The target was a DUF2767 family protein from Rouxiella: MKNSKKEILHSDACRLIGEAALSFAMKGIEADKKSIANFFGKELSEDLSTDSYRKELLTYTIGLLQEPDEKF

The starting binder was an antibody Fv with heavy and light variable domains: VH: EVQLLESGGGLVQPGGSLRLSCAASGFTLEDYAMSWVRQAPGKGLEWVSAISDYRGYTYYADSVKGRFTISRDNSKNTLYLQMNSLRAEDTAVYYCVKPPYNFGDDDYDLRKSWGRGTTVTVSS VL: QSVLTQPPSVSEAPGQRVTIACSGSSSLPDWTLFSWYQQLPGKAPTLLIYYNNNRPSGVSDRFSGSKSGTSASLAISGLQSEDEADYYCAAYIIKNGSLVFGGGTKVTVL

Structure prediction before any mutation:
Amino acid sequence: MKNSKKEILHSDACRLIGEAALSFAMKGIEADKKSIANFFGKELSEDLSTDSYRKELLTYTIGLLQEPDEKF
Amino acid sequence: EVQLLESGGGLVQPGGSLRLSCAASGFTLEDYAMSWVRQAPGKGLEWVSAISDYRGYTYYADSVKGRFTISRDNSKNTLYLQMNSLRAEDTAVYYCVKPPYNFGDDDYDLRKSWGRGTTVTVSS
Amino acid sequence: QSVLTQPPSVSEAPGQRVTIACSGSSSLPDWTLFSWYQQLPGKAPTLLIYYNNNRPSGVSDRFSGSKSGTSASLAISGLQSEDEADYYCAAYIIKNGSLVFGGGTKVTVL
Repeated sequence: MKNSKKEILHSDACRLIGEAALSFAMKGIEADKKSIANFFGKELSEDLSTDSYRKELLTYTIGLLQEPDEKF
Repeated sequence: EVQLLESGGGLVQPGGSLRLSCAASGFTLEDYAMSWVRQAPGKGLEWVSAISDYRGYTYYADSVKGRFTISRDNSKNTLYLQMNSLRAEDTAVYYCVKPPYNFGDDDYDLRKSWGRGTTVTVSS
Repeated sequence: QSVLTQPPSVSEAPGQRVTIACSGSSSLPDWTLFSWYQQLPGKAPTLLIYYNNNRPSGVSDRFSGSKSGTSASLAISGLQSEDEADYYCAAYIIKNGSLVFGGGTKVTVL
């Protein structure tokens, strides 16, 4: 059933990351975890019109990008 | 209604162990990063440990690394702090804390994101 | 050493405005999320401000938060005797879900 709020948050975060990575690639900008996290951090820091859900989404998305890499 | 309730504190000798519990109600504990924060008598607030949301990565302050273990039991909606090799400087009130981040500020009373605390005294 | 620095105490007459500074280390990211906690004598801390400037439901609009770069500020207007407490700023470290606390500021109402 559901953690529908968390599932929506995660799905939206994946969409944001994919859109950012595609945008960076089309502009010839290196699309790595640090660069994309900084991009979203800039929006979070510019806060004037960001609603409560958007703030949580950006916070969650940055968290995903800053998680430790899995060991191989 | 109380949303976080700590227990398991008490008097223990140096080198001893205690396990703190934090029973959560009114929200699903697994959905949030959760923290333990302590306050020594007459001192300020000190972050001790955190566990990330559903992936469950754990983090510790340098002062407790290797001695304390944070964990949770999602079936009981309960957070734990296992404290080993206790020292006098670990004497404090220990709080269970839910960070103030969620989808909306309406789903529960954000002012109750701290428990009432449980006291740990490490003394000979 | 200290990531967040607060003055140890501030004082003001009833009805006046106080401002509590929270100076953050330059090592904090620009997107640092600040929260503020009120601790009344003998009580557990309670949330006063989150997301830099948001008030939870039930917190008086006499309290306001702001952020500039890696620093934060709490203002209390219309100071009342029940505002006598310790006030802590905290930075949320997204990477590990931790809260880094300032040293606290004791507010005294003269």

Residues are numbered sequentially along each chain, not by an antibody scheme, and binder residues are marked heavy or light. All structures and effects on binding were computed predictions, not measurements.

The site was largely helical. In the starting model, heavy Asp53 and heavy Arg55 formed salt bridges with target Lys6 and Glu67, respectively. Heavy Tyr57 lay against target Glu67 and Pro68, and heavy Phe103 against target Leu9 and Glu56. The light chain covered a surface that included target Leu44, Lys55, Thr59, Ile62 and Gln66.

## Round 1

Changing heavy Asp107 to Pro and light Trp31 to Ser gave a variant predicted to perform better than the starting design. In CDR-L1, the tryptophan had spanned target Asn38, Gly41, Leu44 and Ile62, whereas serine kept only Gly41 and Leu44. Heavy position 107, in CDR-H3, made no steady contact in either form. New packing appeared elsewhere, including light Tyr51 against target Ser52, suggesting that the interface had resettled. The changes could not be credited separately, and both entered the current lead.

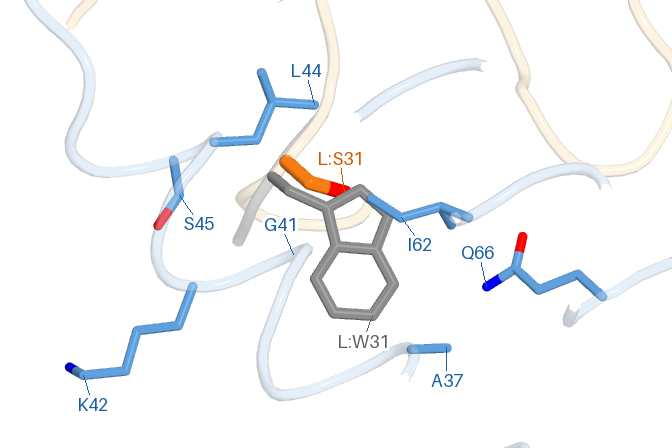
Light Trp31 to Ser near target Gly41, Leu44 and Ile62, with the old side chain gray, the new one orange and target residues blue. Only one of the repeated predictions is pictured each time, with dashes for its possible hydrogen bonds; only those that persist from model to model count as bonds in the text.

## Round 2

Changing heavy Asp53 to Ser and light Ile94 to Asn seemed to hurt predicted binding badly. The aspartate, in CDR-H2, had paired with target Lys6, and the isoleucine, in CDR-L3, had rested on target Thr59 and Ile62. The variant could not be placed confidently. Loss of the charge pair, the hydrophobic packing or both may have been responsible.

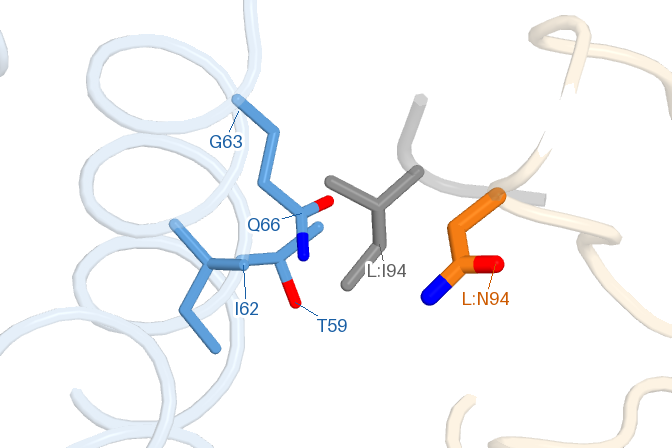
Light Ile94 to Asn, overlaid on the earlier pose beside target Thr59 and Ile62.

## Round 3

The heavy Tyr108 to Pro mutant was expected to bind more avidly than the current lead, and replaced it. Neither residue at this CDR-H3 position touched the target steadily, and heavy Arg55 lost a hydrogen bond to the backbone of target Pro68, so contacts did not explain the gain. Proline restricts backbone rotation and may have favored a useful loop shape.

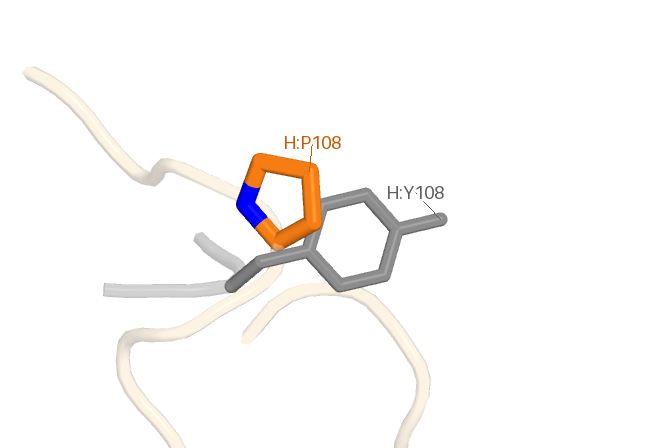
Heavy Tyr108 to Pro, with no target residue close enough to draw.

## Round 4

The computed effect of changing heavy Tyr54 to Arg was to reduce binding sharply. This CDR-H2 tyrosine had packed against target His10 and Leu64, while the arginine variant had no reliable pose. In this background, exchanging an aromatic ring for a flexible, positive side chain near target Lys6 may have been costly. The change was set aside.

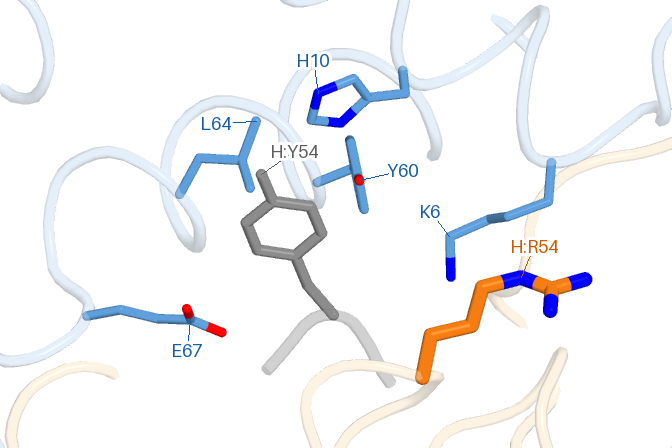
Heavy Tyr54 to Arg, overlaid on the earlier pose near target Lys6, His10 and Leu64.

## Round 5

When introduced together, heavy Asp53 to Tyr and light Leu33 to Glu greatly impaired predicted binding. The first removed the charge that paired with target Lys6. The second put a carboxylate in CDR-L1 where leucine had met target Leu44, a nonpolar partner unable to compensate for burying a charge. Either could explain why no convincing complex emerged, and neither was kept.

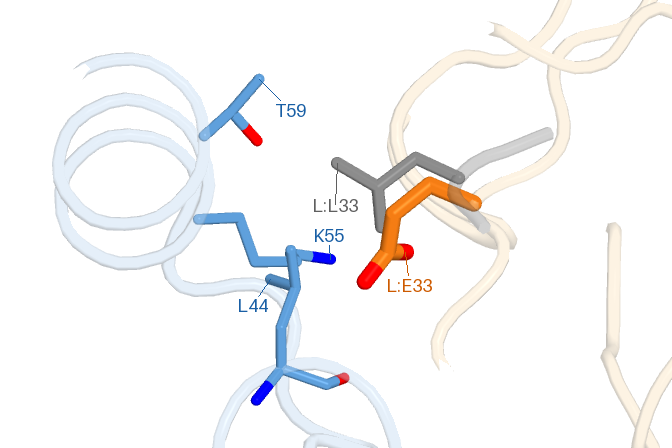
Light Leu33 to Glu, overlaid on the earlier pose near target Leu44, Lys55 and Thr59.

## Round 6

The variant with light Leu33 to Ile and light Tyr51 to Ala was predicted to perform far worse than the current lead. Light Tyr51, in CDR-L2, had lain across target Ser52, Lys55 and Glu56, with a backbone hydrogen bond to Lys55. Alanine could offer little of that surface, and isoleucine, which branches nearer the backbone than leucine, might have fitted target Leu44 differently. The pose was too uncertain to tell.

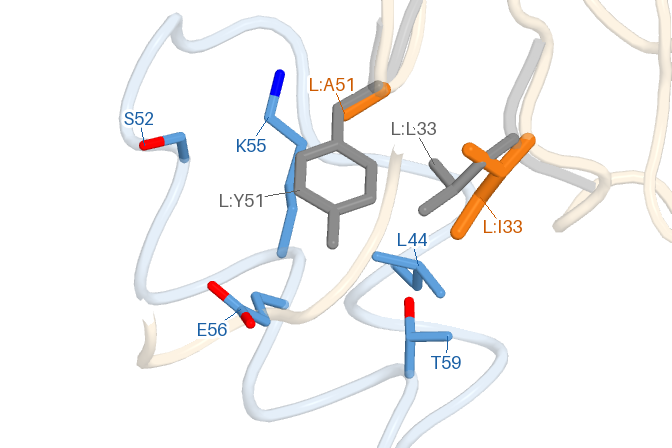
Light Tyr51 to Ala and Leu33 to Ile, overlaid on the earlier pose near target Leu44, Lys55 and Glu56.

## Round 7

The heavy Arg55 to Phe change appeared to do severe harm to modelled binding. This CDR-H2 arginine had formed a salt bridge with target Glu67, which an uncharged ring cannot do. No dependable pose remained, and since the change came alone, it suggested that the charge pair mattered. Arginine stayed.

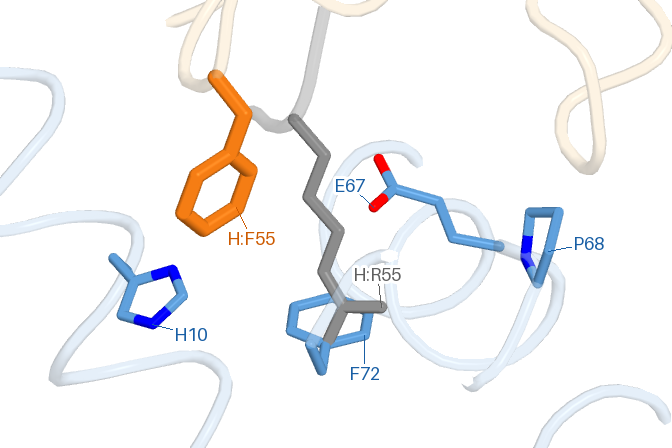
Heavy Arg55 to Phe near target His10, Glu67, Pro68 and Phe72.

## Round 8

The mutant combining light Tyr50 to Asp with light Tyr51 to Ile was expected to bind much less avidly than the current lead. Light Tyr50, a framework residue, had only grazed target Ser52, whereas its neighbor had packed broadly over target Ser52, Lys55 and Glu56. The variant's placement was unresolved. Losing flat aromatic surface or adding an acid near target Glu56 could each have contributed.

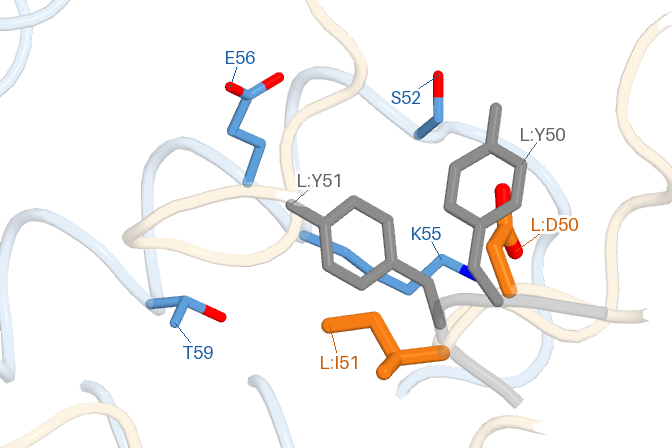
Light Tyr50 to Asp and Tyr51 to Ile, overlaid on the earlier pose near target Ser52, Lys55 and Glu56.

## Round 9

What heavy Phe103 to Gly did was cut predicted binding steeply. This CDR-H3 residue had packed against target Lys6 and Leu9 and made a backbone hydrogen bond to target Glu56. Glycine removes the side chain and loosens the backbone, which may explain why the variant could not be positioned with confidence.

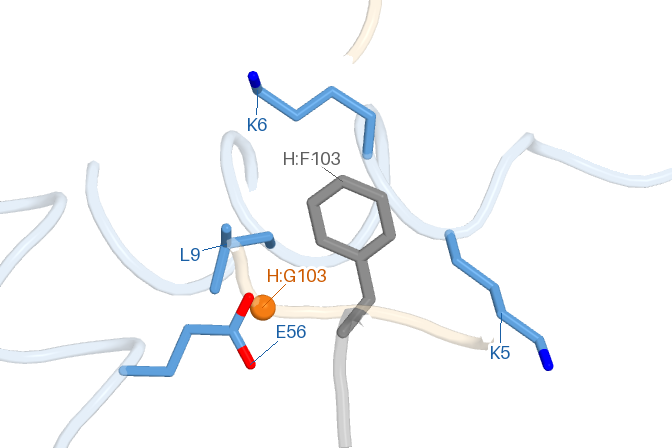
Heavy Phe103 to Gly, overlaid on the earlier pose near target Lys6, Leu9 and Glu56.

## Round 10

Introduced into CDR-L3, light Gly97 to Leu improved predicted binding and joined the current lead. Neither residue held a steady target contact. Nearby, light Lys95 gained packing against target Gln66, while light Ser31 eased away from target Gly41 and Leu44, and light Tyr92 from target Thr59. The benefit was presumably indirect, perhaps through a less flexible loop.

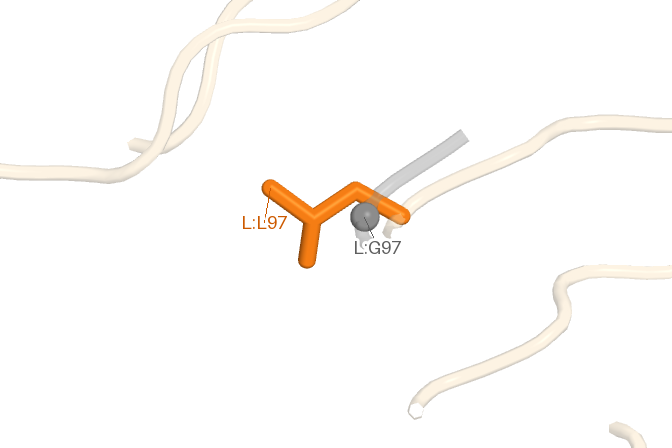
Light Gly97 to Leu, with no target residue near enough to show.

## Round 11

The heavy Phe103 to Leu variant was predicted to perform about on par with the current lead and was not adopted. The ring had rested on target Lys6 and Leu9, whereas leucine only brushed target Leu9 and Glu56. Heavy Asp106 also came close to the like-charged target Glu56. Given the glycine result, hydrophobic bulk seemed to matter more here than aromaticity.

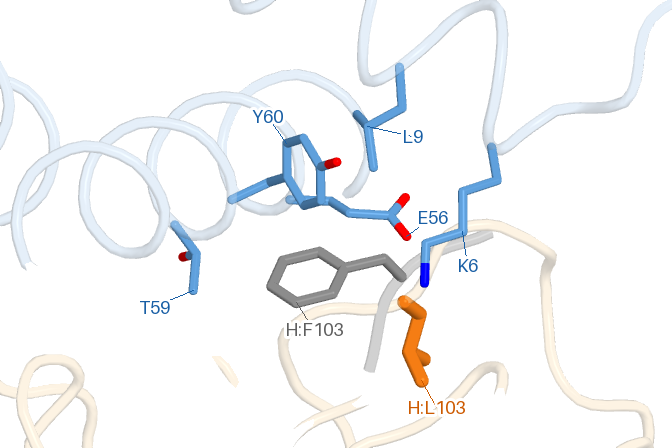
Heavy Phe103 to Leu among target Lys6, Leu9, Glu56 and Tyr60.

## Round 12

The heavy Tyr59 to Phe change seemed to hurt computed binding and was dropped. In CDR-H2, the tyrosine had scarcely reached target Pro68. Phenylalanine packed against it, and heavy Tyr54 gained contact with target Leu64. These additions did not explain the decline, and showed that more packing need not mean a better design.

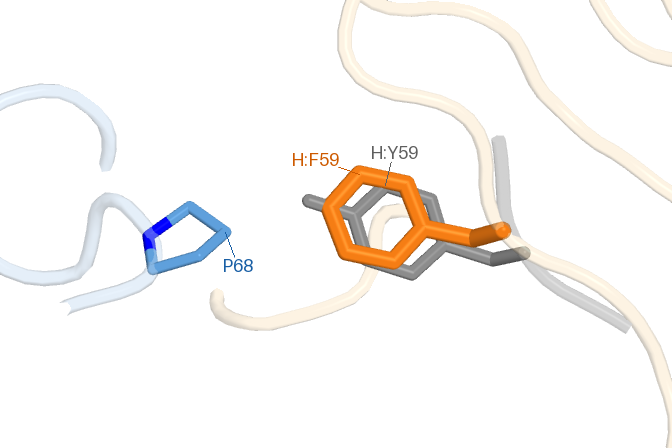
Heavy Tyr59 to Phe beside target Pro68.

## Round 13

With light Tyr51 to Ile and light Tyr92 to Trp, the mutant was expected to bind far less avidly than the current lead. Light Tyr51 had engaged target Lys55 and Glu56, while light Tyr92, in CDR-L3, had skimmed target Thr59. No trustworthy pose was found. Every replacement of light Tyr51 had fared badly, hinting that its ring mattered, but each had come with another change.

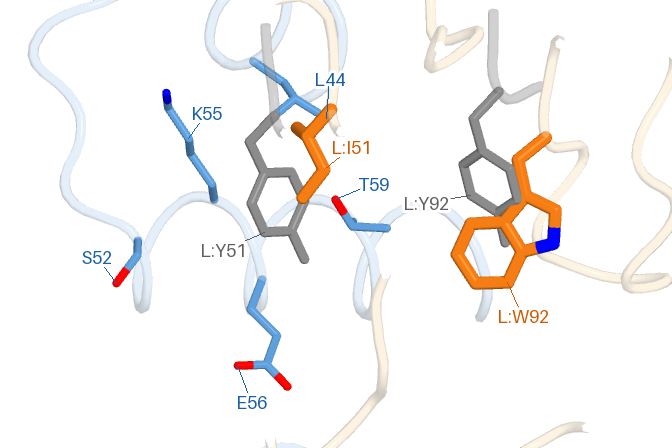
Light Tyr51 to Ile and Tyr92 to Trp near target Lys55, Glu56 and Thr59.

## Round 14

The joint effect of heavy Tyr54 to Arg and light Asn54 to Asp was to boost predicted binding, and both entered the current lead. In CDR-L2, the asparagine had hydrogen-bonded to target Lys55 and the backbone of target Thr50. Aspartate instead formed a salt bridge with that lysine and a hydrogen bond to target Ser52. Elsewhere, heavy Asp105 gained contacts with target Ser4 and Lys5, while heavy Asp31 lost its hydrogen bond to target Lys6.

The arginine, so damaging in round 4, made no steady contact. By now heavy Tyr54 had only been grazing target Lys2, so replacing it may have cost less, or the new salt bridge may have outweighed the cost.

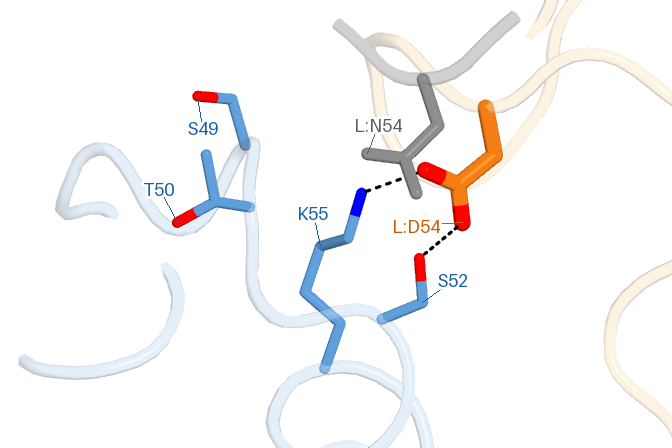
Light Asn54 to Asp near target Thr50, Ser52 and Lys55.

## Round 15

When introduced into the current lead, heavy Tyr57 to Asn and light Asn53 to Asp severely impaired predicted binding. The CDR-H2 tyrosine had covered target Glu67 and Pro68. The CDR-L2 asparagine had hydrogen-bonded to target Lys55 and the backbone of target Ser49. The variant lacked a credible pose, possibly because the ring was gone or because aspartate's side chain cannot donate a hydrogen bond.

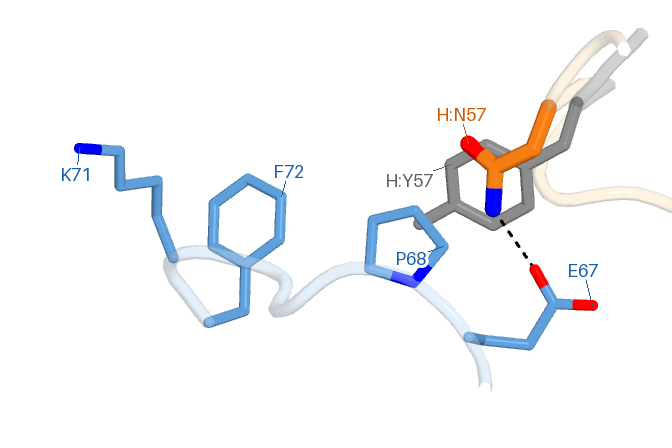
Heavy Tyr57 to Asn near target Glu67, Pro68, Lys71 and Phe72.

## Round 16

The light Ser31 to Thr variant performed far worse than the current lead in the predictions. Serine had lightly touched target Gly41, Leu44 and Ile62, and threonine pressed more closely on Gly41 and Ile62. However, light Asp30 lost its packing and salt bridge with target Lys42, and light Asn53 its hydrogen bond to target Ser49. The added methyl group may have displaced the light chain from these partners.

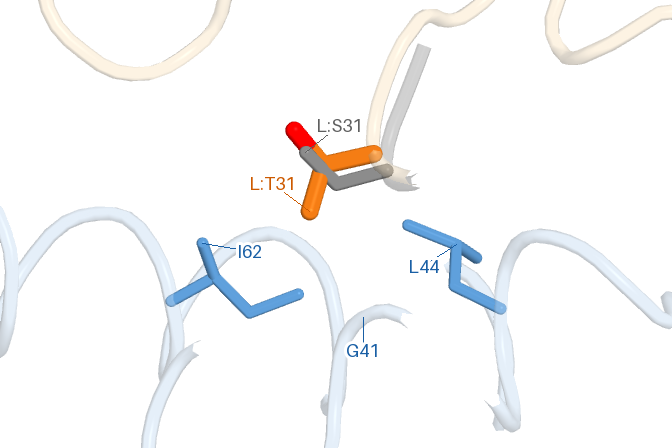
Light Ser31 to Thr beside target Gly41, Leu44 and Ile62.

## Round 17

Changing heavy Leu110 to Gln and light Ser31 to Trp appeared to hurt modelled binding greatly. Heavy position 110, in CDR-H3, had no steady contact before or after. The restored tryptophan spread over target Asn38, Gly41, Leu44 and Ser45, but light Asp30 and Asn53 lost the same interactions as with threonine. This again suggested crowding, although the glutamine could have contributed. Neither change was kept.

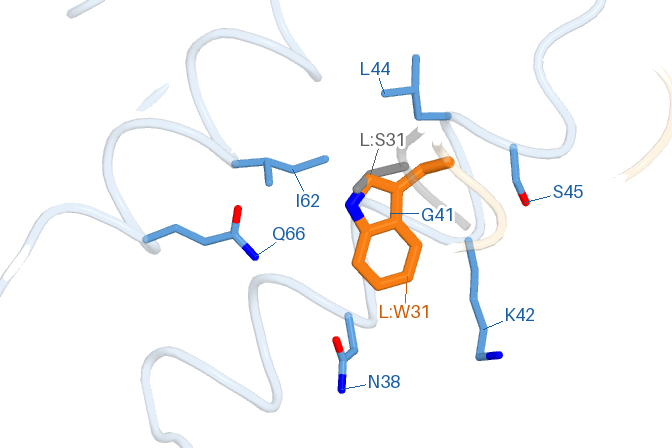
Light Ser31 to Trp near target Asn38, Gly41, Leu44 and Ser45.

## The resulting design

The best design was the lead from round 14: VH: EVQLLESGGGLVQPGGSLRLSCAASGFTLEDYAMSWVRQAPGKGLEWVSAISDRRGYTYYADSVKGRFTISRDNSKNTLYLQMNSLRAEDTAVYYCVKPPYNFGDDPPDLRKSWGRGTTVTVSS VL: QSVLTQPPSVSEAPGQRVTIACSGSSSLPDSTLFSWYQQLPGKAPTLLIYYNNDRPSGVSDRFSGSKSGTSASLAISGLQSEDEADYYCAAYIIKNLSLVFGGGTKVTVL

It carried heavy Tyr54 to Arg, Asp107 to Pro and Tyr108 to Pro, with light Trp31 to Ser, Asn54 to Asp and Gly97 to Leu. It was predicted to bind far better than the start, through a confidently modelled interface.

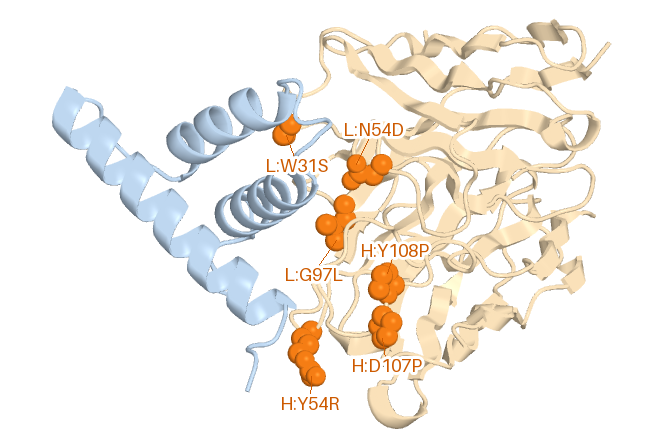
The final complex, with the target pale blue, the binder pale orange and side chains that differ from the start as orange spheres.

The predictions favored complementary charges across the site: heavy Asp53 for target Lys6, heavy Arg55 for target Glu67, light Asp30 for target Lys42 and light Asp54 for target Lys55. Light Asn53 and light Lys95 added hydrogen bonds to target Ser49 and Gln66, respectively.

For packing, they favored a bulky hydrophobic residue, phenylalanine or leucine, at heavy position 103 near target Leu9. On the weaker evidence of paired changes, they also favored aromatic rings at light Tyr51 and heavy Tyr57, and aliphatic side chains at light Leu33 and Ile94 against target Leu44, Thr59 and Ile62. Away from direct contact, heavy Pro108 and light Leu97 helped, perhaps by shaping their loops.

The predictions argued against removing salt bridges, making the packing positions tiny or polar, and enlarging light Ser31, where closer local packing came with the loss of polar contacts elsewhere.